# Side-chain changes in a minibinder against an isochorismatase-like protein

The target is an isochorismatase-like domain-containing protein from Rhodobacterales.

Target sequence: MTTALIVVDMQVSLIEDETPNPGEILDIVAGLVEVARGDGVPVVWITDSRVEPDVALHPSFTPAEDEPQIVKTHGNAFEGTDLEAELTILGAERVIVCGMQSDGCIHATVRAGAALGFQAVLVSDAHTTHAFESRDWQAVIAGENETLARLDNVAVLPLDEIVM

Starting binder sequence: SGFTEEDRQFFAAMERRLVAHTERQGFSPEDKEEARRIFRLYAGFRREAADTGSSEARRQAALALSELRRFLLRARQ

In silico complex, binder last:
Amino acid sequence: MTTALIVVDMQVSLIEDETPNPGEILDIVAGLVEVARGDGVPVVWITDSRVEPDVALHPSFTPAEDEPQIVKTHGNAFEGTDLEAELTILGAERVIVCGMQSDGCIHATVRAGAALGFQAVLVSDAHTTHAFESRDWQAVIAGENETLARLDNVAVLPLDEIVM
Amino acid sequence: SGFTEEDRQFFAAMERRLVAHTERQGFSPEDKEEARRIFRLYAGFRREAADTGSSEARRQAALALSELRRFLLRARQ
């Protein structure tokens, strides 16, 4: 089954200003990108132009020339973008999703990908969210893993069970 | 306004990725050409939608993309 890796919103201001586990999530996502590249799995980069003050992709990541970079203005990365077209021309049937934020753009993008007929795989330990107002961000991540696992065409798998 | 030079370069990059995919999958010369034809139909409707605001052009682009997806999955074997 032809697969693509979708990296959602790993952007400077989200990492620096909102993410409770920045070093951990950066390491995990970088590892997924390296595995995808080593296995010949296309990587697609998503950034949200609404992020401020620094919209840039985190400098830990350098997209390759053949890796599409998609800019979105909604939580759902498919909405108003070329993401579906890019996945189509890559021949993708299955999409592996990682990045942020678990209860925002990740949630919306996983649901939309499944609704469009892709087999969506959320990497259960490769997404994160903010801890504003002392919310239990780890419980939010766990809740999203449980909620999304119930959807048709969605699998939620830990990093060590991902087969590219 | 409309379909810019940046858009043209982006669609050229998309076509290059399509060609690379069909080469990796071992498509026949006929199937490679058909994939490119359907992609160019999609790109043409995208250009029309951008230039005119036409909802019909957006619908035709969506249909062309669905056709391309079905073709690429079918022609792979």

All structures and effects on binding described here are computed predictions, not measurements.

## Step 1: Y42→R

If Y42→R is introduced into the binder, binding is predicted to weaken. In helix 2, Y42 rests against the target's A85, whereas arginine forms a salt bridge with the target's D82. Binder L72 also gains contact with target T88. The new charge pair apparently does not repay the lost aromatic packing. The starting sequence remains the parent, meaning the best design so far, on which the next change is made.

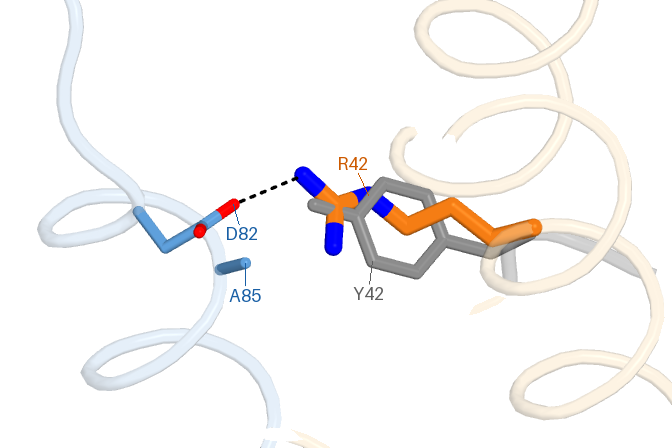
Y42→R beside target D82 and A85, with the old side chain gray, the new one orange and target residues blue. These views use one predicted model apiece and draw its polar contacts as dashes; only those that persist from model to model count as bonds in the text.

## Step 2: L18→I

Per the model, binding after L18→I moves sharply downward relative to the parent. L18, in helix 1, lies against the target's I89. Isoleucine is just as large and nonpolar, yet the variant cannot be placed reliably on the target, so no contacts explain the loss. The parent keeps L18.

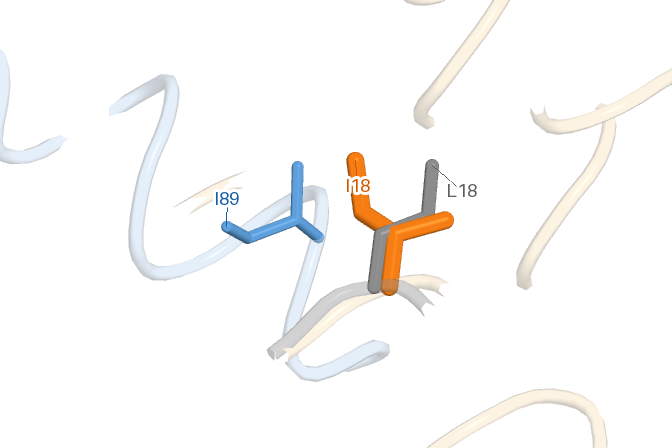
L18→I near target I89, with the variant laid onto the parent's pose.

## Step 3: L18→G

As for L18→G, the binder ends up with weaker predicted binding. Glycine hardly reaches the target's I89, and it may also loosen the helix. New contacts elsewhere, from binder R17, Y42 and R69 to target L90, D82 and G117 respectively, do not compensate. The change is dropped.

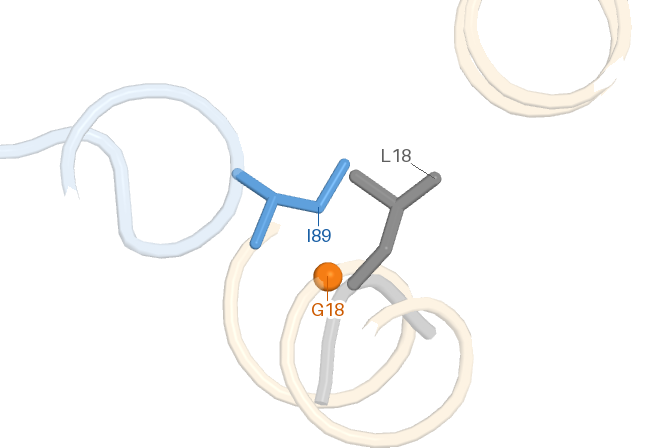
L18→G beside target I89.

## Step 4: M14→Y + L18→K

Carrying M14→Y + L18→K, the modelled complex appears far less stable than the parent's. In helix 1, M14 covers the target's A85, E86 and I89, and L18 adjoins it on I89. The variant has no dependable placement. A bulky ring and a charge may suit this largely nonpolar patch poorly, but their effects cannot be separated. Neither is kept.

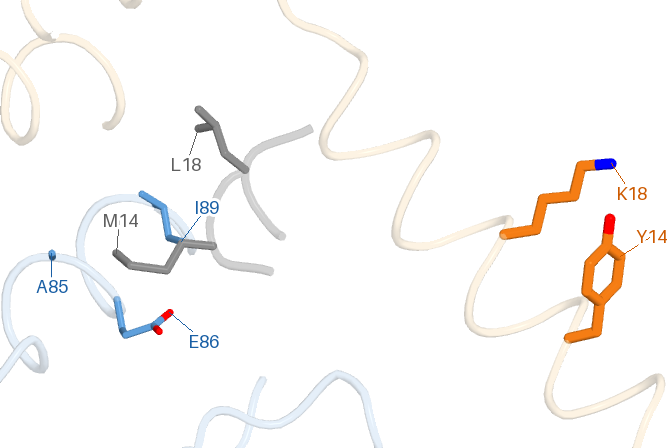
M14→Y + L18→K laid onto the parent's pose, near target A85, E86 and I89.

## Step 5: S66→A + L72→I

Here is how the S66→A + L72→I variant fares: it is predicted to bind better. Both positions lie in helix 3. Residue 66 makes no lasting target contact before or after, though alanine generally favors a helix more than serine does. L72 grazes the target's T88 and I89, and I72 extends that light touch to G91.

Elsewhere, binder F11 now lies against target D82, binder Y42 hydrogen bonds to the same aspartate, and binder R76 hydrogen bonds to target T2. The benefit may be indirect, and neither change can claim it alone. Both enter the parent.

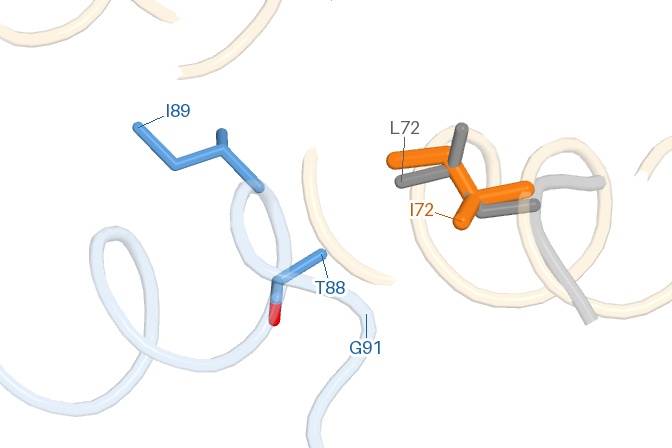
L72→I beside target T88, I89 and G91.

## Step 6: F10→K

F10→K yields a binder expected to grip the target more firmly than the parent does. In helix 1, F10 holds a nonpolar ring against the target's acidic D82 and E86. Lysine instead makes a salt bridge with D82. That better charge match probably outweighs the loss of the contacts that binder F11 and Y42 make with that aspartate. K10 is carried forward.

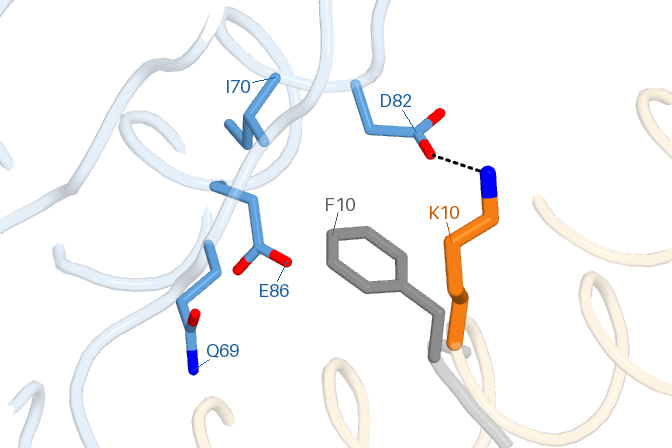
F10→K among target Q69, I70, D82 and E86.

## Step 7: R17→H + L65→V

If R17→H + L65→V is introduced, predicted binding weakens greatly. R17, in helix 1, touches the target's P68 and forms a salt bridge with its E86; histidine merely brushes its I89. In helix 3, the shorter valine retains target E84 and A85 but loses T88. Binder H21 also gives up its hydrogen bond to the backbone of target L90. Either change could be responsible, and new contacts from binder Y42 and R69 do not offset the losses. The parent stands.

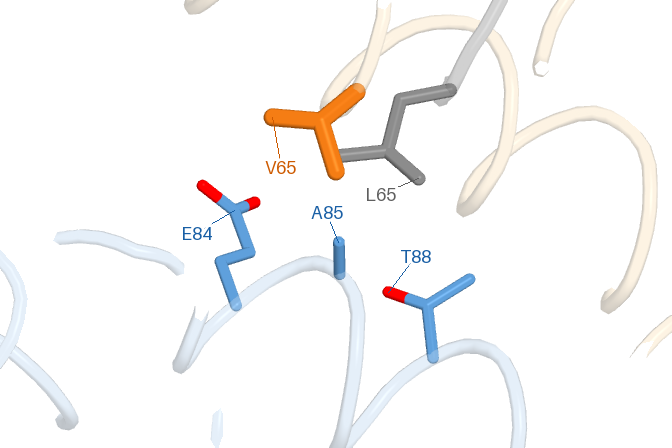
L65→V beside target E84, A85 and T88.

## Step 8: R76→Q

Per the model, binding after R76→Q moves upward. Near the end of helix 3, R76 hydrogen bonds to the target's T2 and G91 backbone and forms a salt bridge with its E93. Glutamine preserves those hydrogen bonds, replaces the salt bridge with another, and settles against G91. Binder R69 gains packing with target F118, while binder M14 loses contact with target D82. A shorter polar side chain seems to fit these loop residues more snugly. Q76 joins the parent.

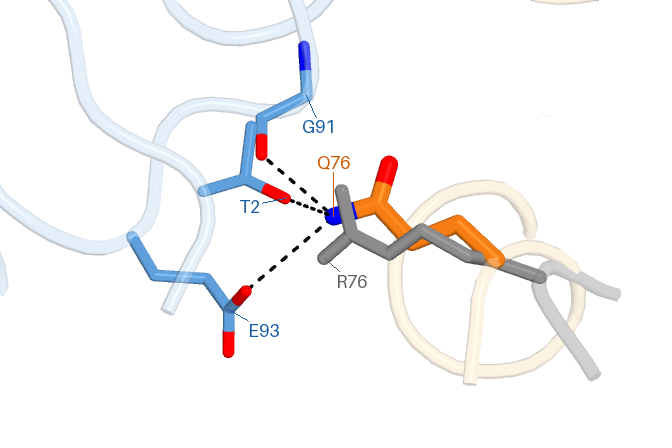
R76→Q beside target T2, G91 and E93.

## Step 9: M14→Q + A66→S

Carrying M14→Q + A66→S, the computed complex appears much less stable. The first change puts a polar amide where methionine meets the target's A85, E86 and I89. The second restores serine at a position with no persistent target contact. The variant's placement is too uncertain for contacts to explain the result, and the pair is set aside.

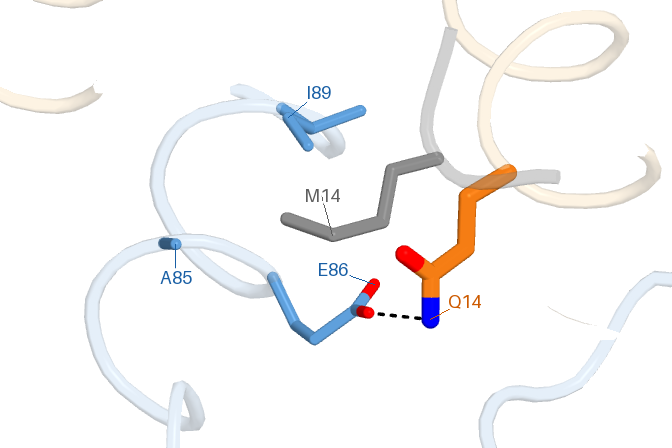
M14→Q near target A85, E86 and I89.

## Step 10: M14→Q

As for M14→Q alone, the binder is predicted to bind about as well as before. Glutamine loses the target's A85 but still lies along E86 and I89, and adds hydrogen bonds to D82 and E86, plausibly an even trade. The loss in step 9 therefore points to A66→S, alone or in combination with Q14. The parent retains M14.

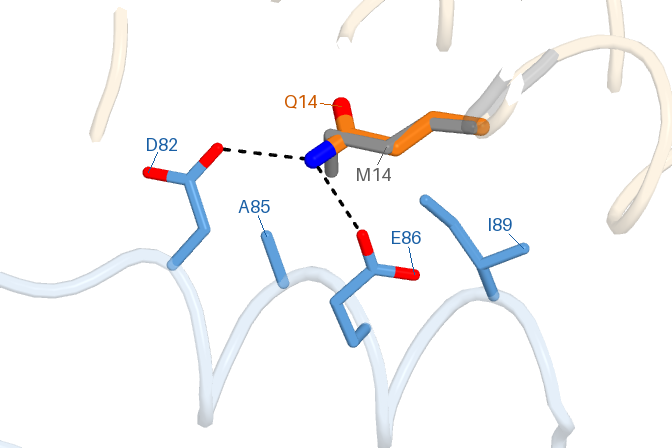
M14→Q beside target D82, A85, E86 and I89.

## Step 11: L18→V

For the L18→V variant, the prediction is this: it binds about the same. Valine maintains contact with target I89, though binder Q76 loses its hydrogen bond to target E93. Valine branches near the backbone just as isoleucine does, so branching alone cannot explain step 2, which also has a different parent. L18 stays.

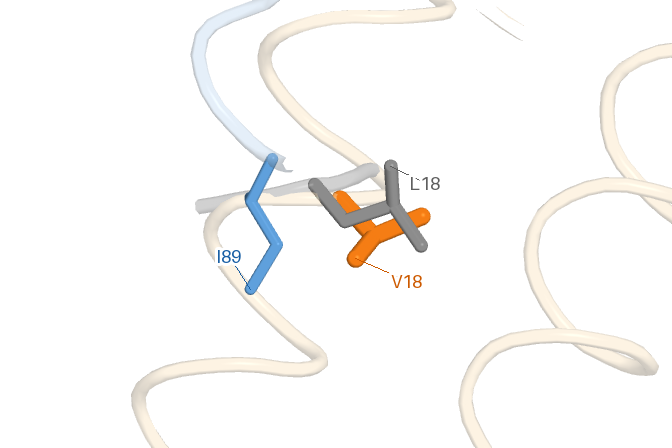
L18→V beside target I89.

## Step 12: H21→S

H21→S yields a binder expected to hold on about as firmly as the parent. H21, in helix 1, hydrogen bonds to the target's L90 backbone and leans on L90 and G91. Serine forfeits that packing but bonds to the backbone of both I89 and L90, which may balance the loss. The parent is unchanged.

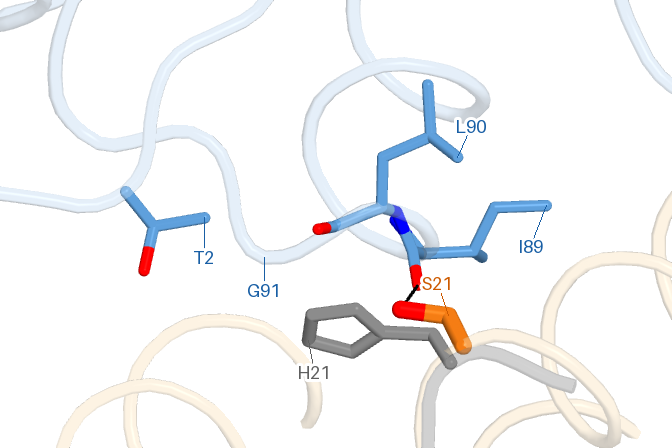
H21→S among target T2, I89, L90 and G91.

## Step 13: M14→R + H21→Y

If M14→R + H21→Y is introduced, binding is expected to weaken greatly. R14 forms salt bridges with the target's D82 and E86 and retains I89, but leaves A85. Y21 stays against the target's L90 and G91 without the backbone hydrogen bond. Binder K10, R17 and Q76 all lose some packing, although I72 gains some.

Crowded positive charges on helix 1 or the missing hydrogen bond could be the cause, but neither change is isolated. Added salt bridges do not guarantee a gain, and this pair is dropped.

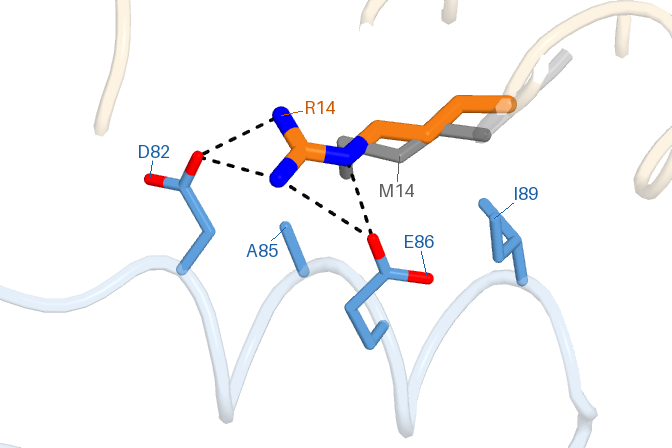
M14→R beside target D82, A85, E86 and I89.

## Step 14: L73→N

Per the model, binding after L73→N moves neither up nor down appreciably. Both side chains reach from helix 3 to rest on the target's E93, suggesting that this contact does not need a nonpolar partner. The parent keeps L73.

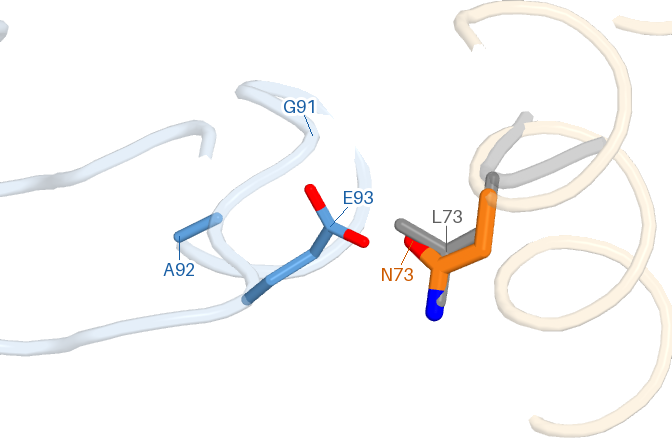
L73→N near target G91, A92 and E93.

## Step 15: R46→K

As for R46→K, predicted binding ends up about where it was. Lysine reproduces the salt bridge from helix 2 to the target's D82, so either positive group appears to serve. R46 remains.

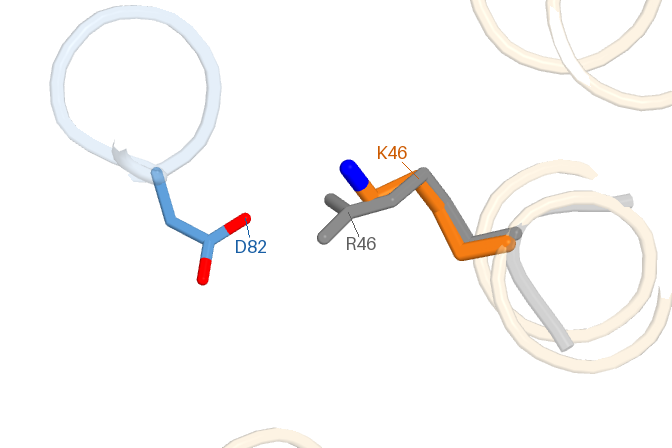
R46→K beside target D82.

## Step 16: K10→R

Carrying K10→R, the modelled complex appears about as stable as the parent's. Arginine loses lysine's packing against target D82 but preserves the salt bridge, supporting the view that charge is what counts here. K10 is retained.

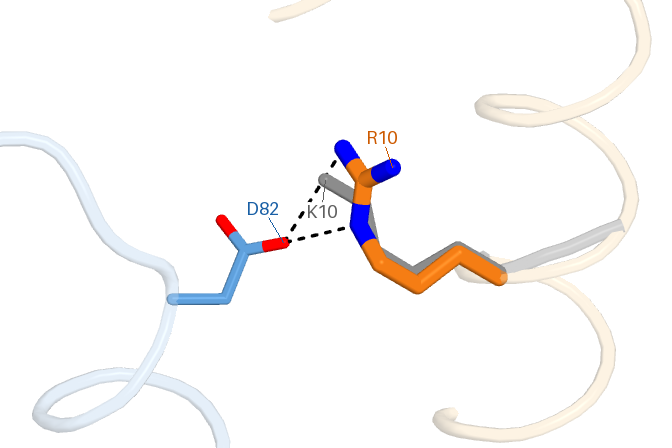
K10→R beside target D82.

## What the target wants from a binder

The best design overall carries F10→K + S66→A + L72→I + R76→Q. It is predicted to bind far better than the start, with a confidently modelled interface.

Final sequence: SGFTEEDRQKFAAMERRLVAHTERQGFSPEDKEEARRIFRLYAGFRREAADTGSSEARRQAALALAELRRFILRAQQ

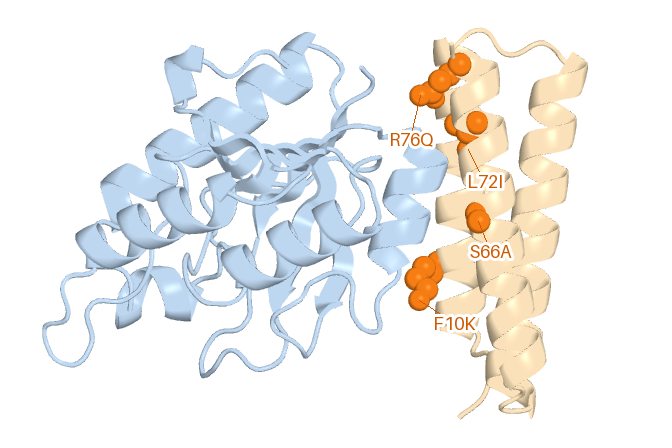
The final complex, with the target pale blue, the binder pale orange and the side chains that differ from the start as orange spheres.

The predictions favor positive charges facing the target's acidic helix residues: lysine or arginine at binder positions 10 and 46 for D82, and arginine at 17 for E86. Beside these, binder M14, L18, F39, Y42, L65 and L68 provide largely nonpolar cover for the target's A85, T88 and I89, while binder R69 reaches target F118 and the L116 backbone. Glutamine is tolerated at 14, and valine at 18.

Around target residues 90 to 93, the predictions favor hydrogen bonding, through histidine or serine at binder position 21 and glutamine at 76. Position 73 accepts leucine or asparagine. Binder A66 and I72 are favored together despite little direct contact.

The predictions argue against arginine at 42 and against glycine or isoleucine at 18. They also disfavor M14→Y + L18→K, R17→H + L65→V, M14→Q + A66→S and M14→R + H21→Y, each judged as a pair.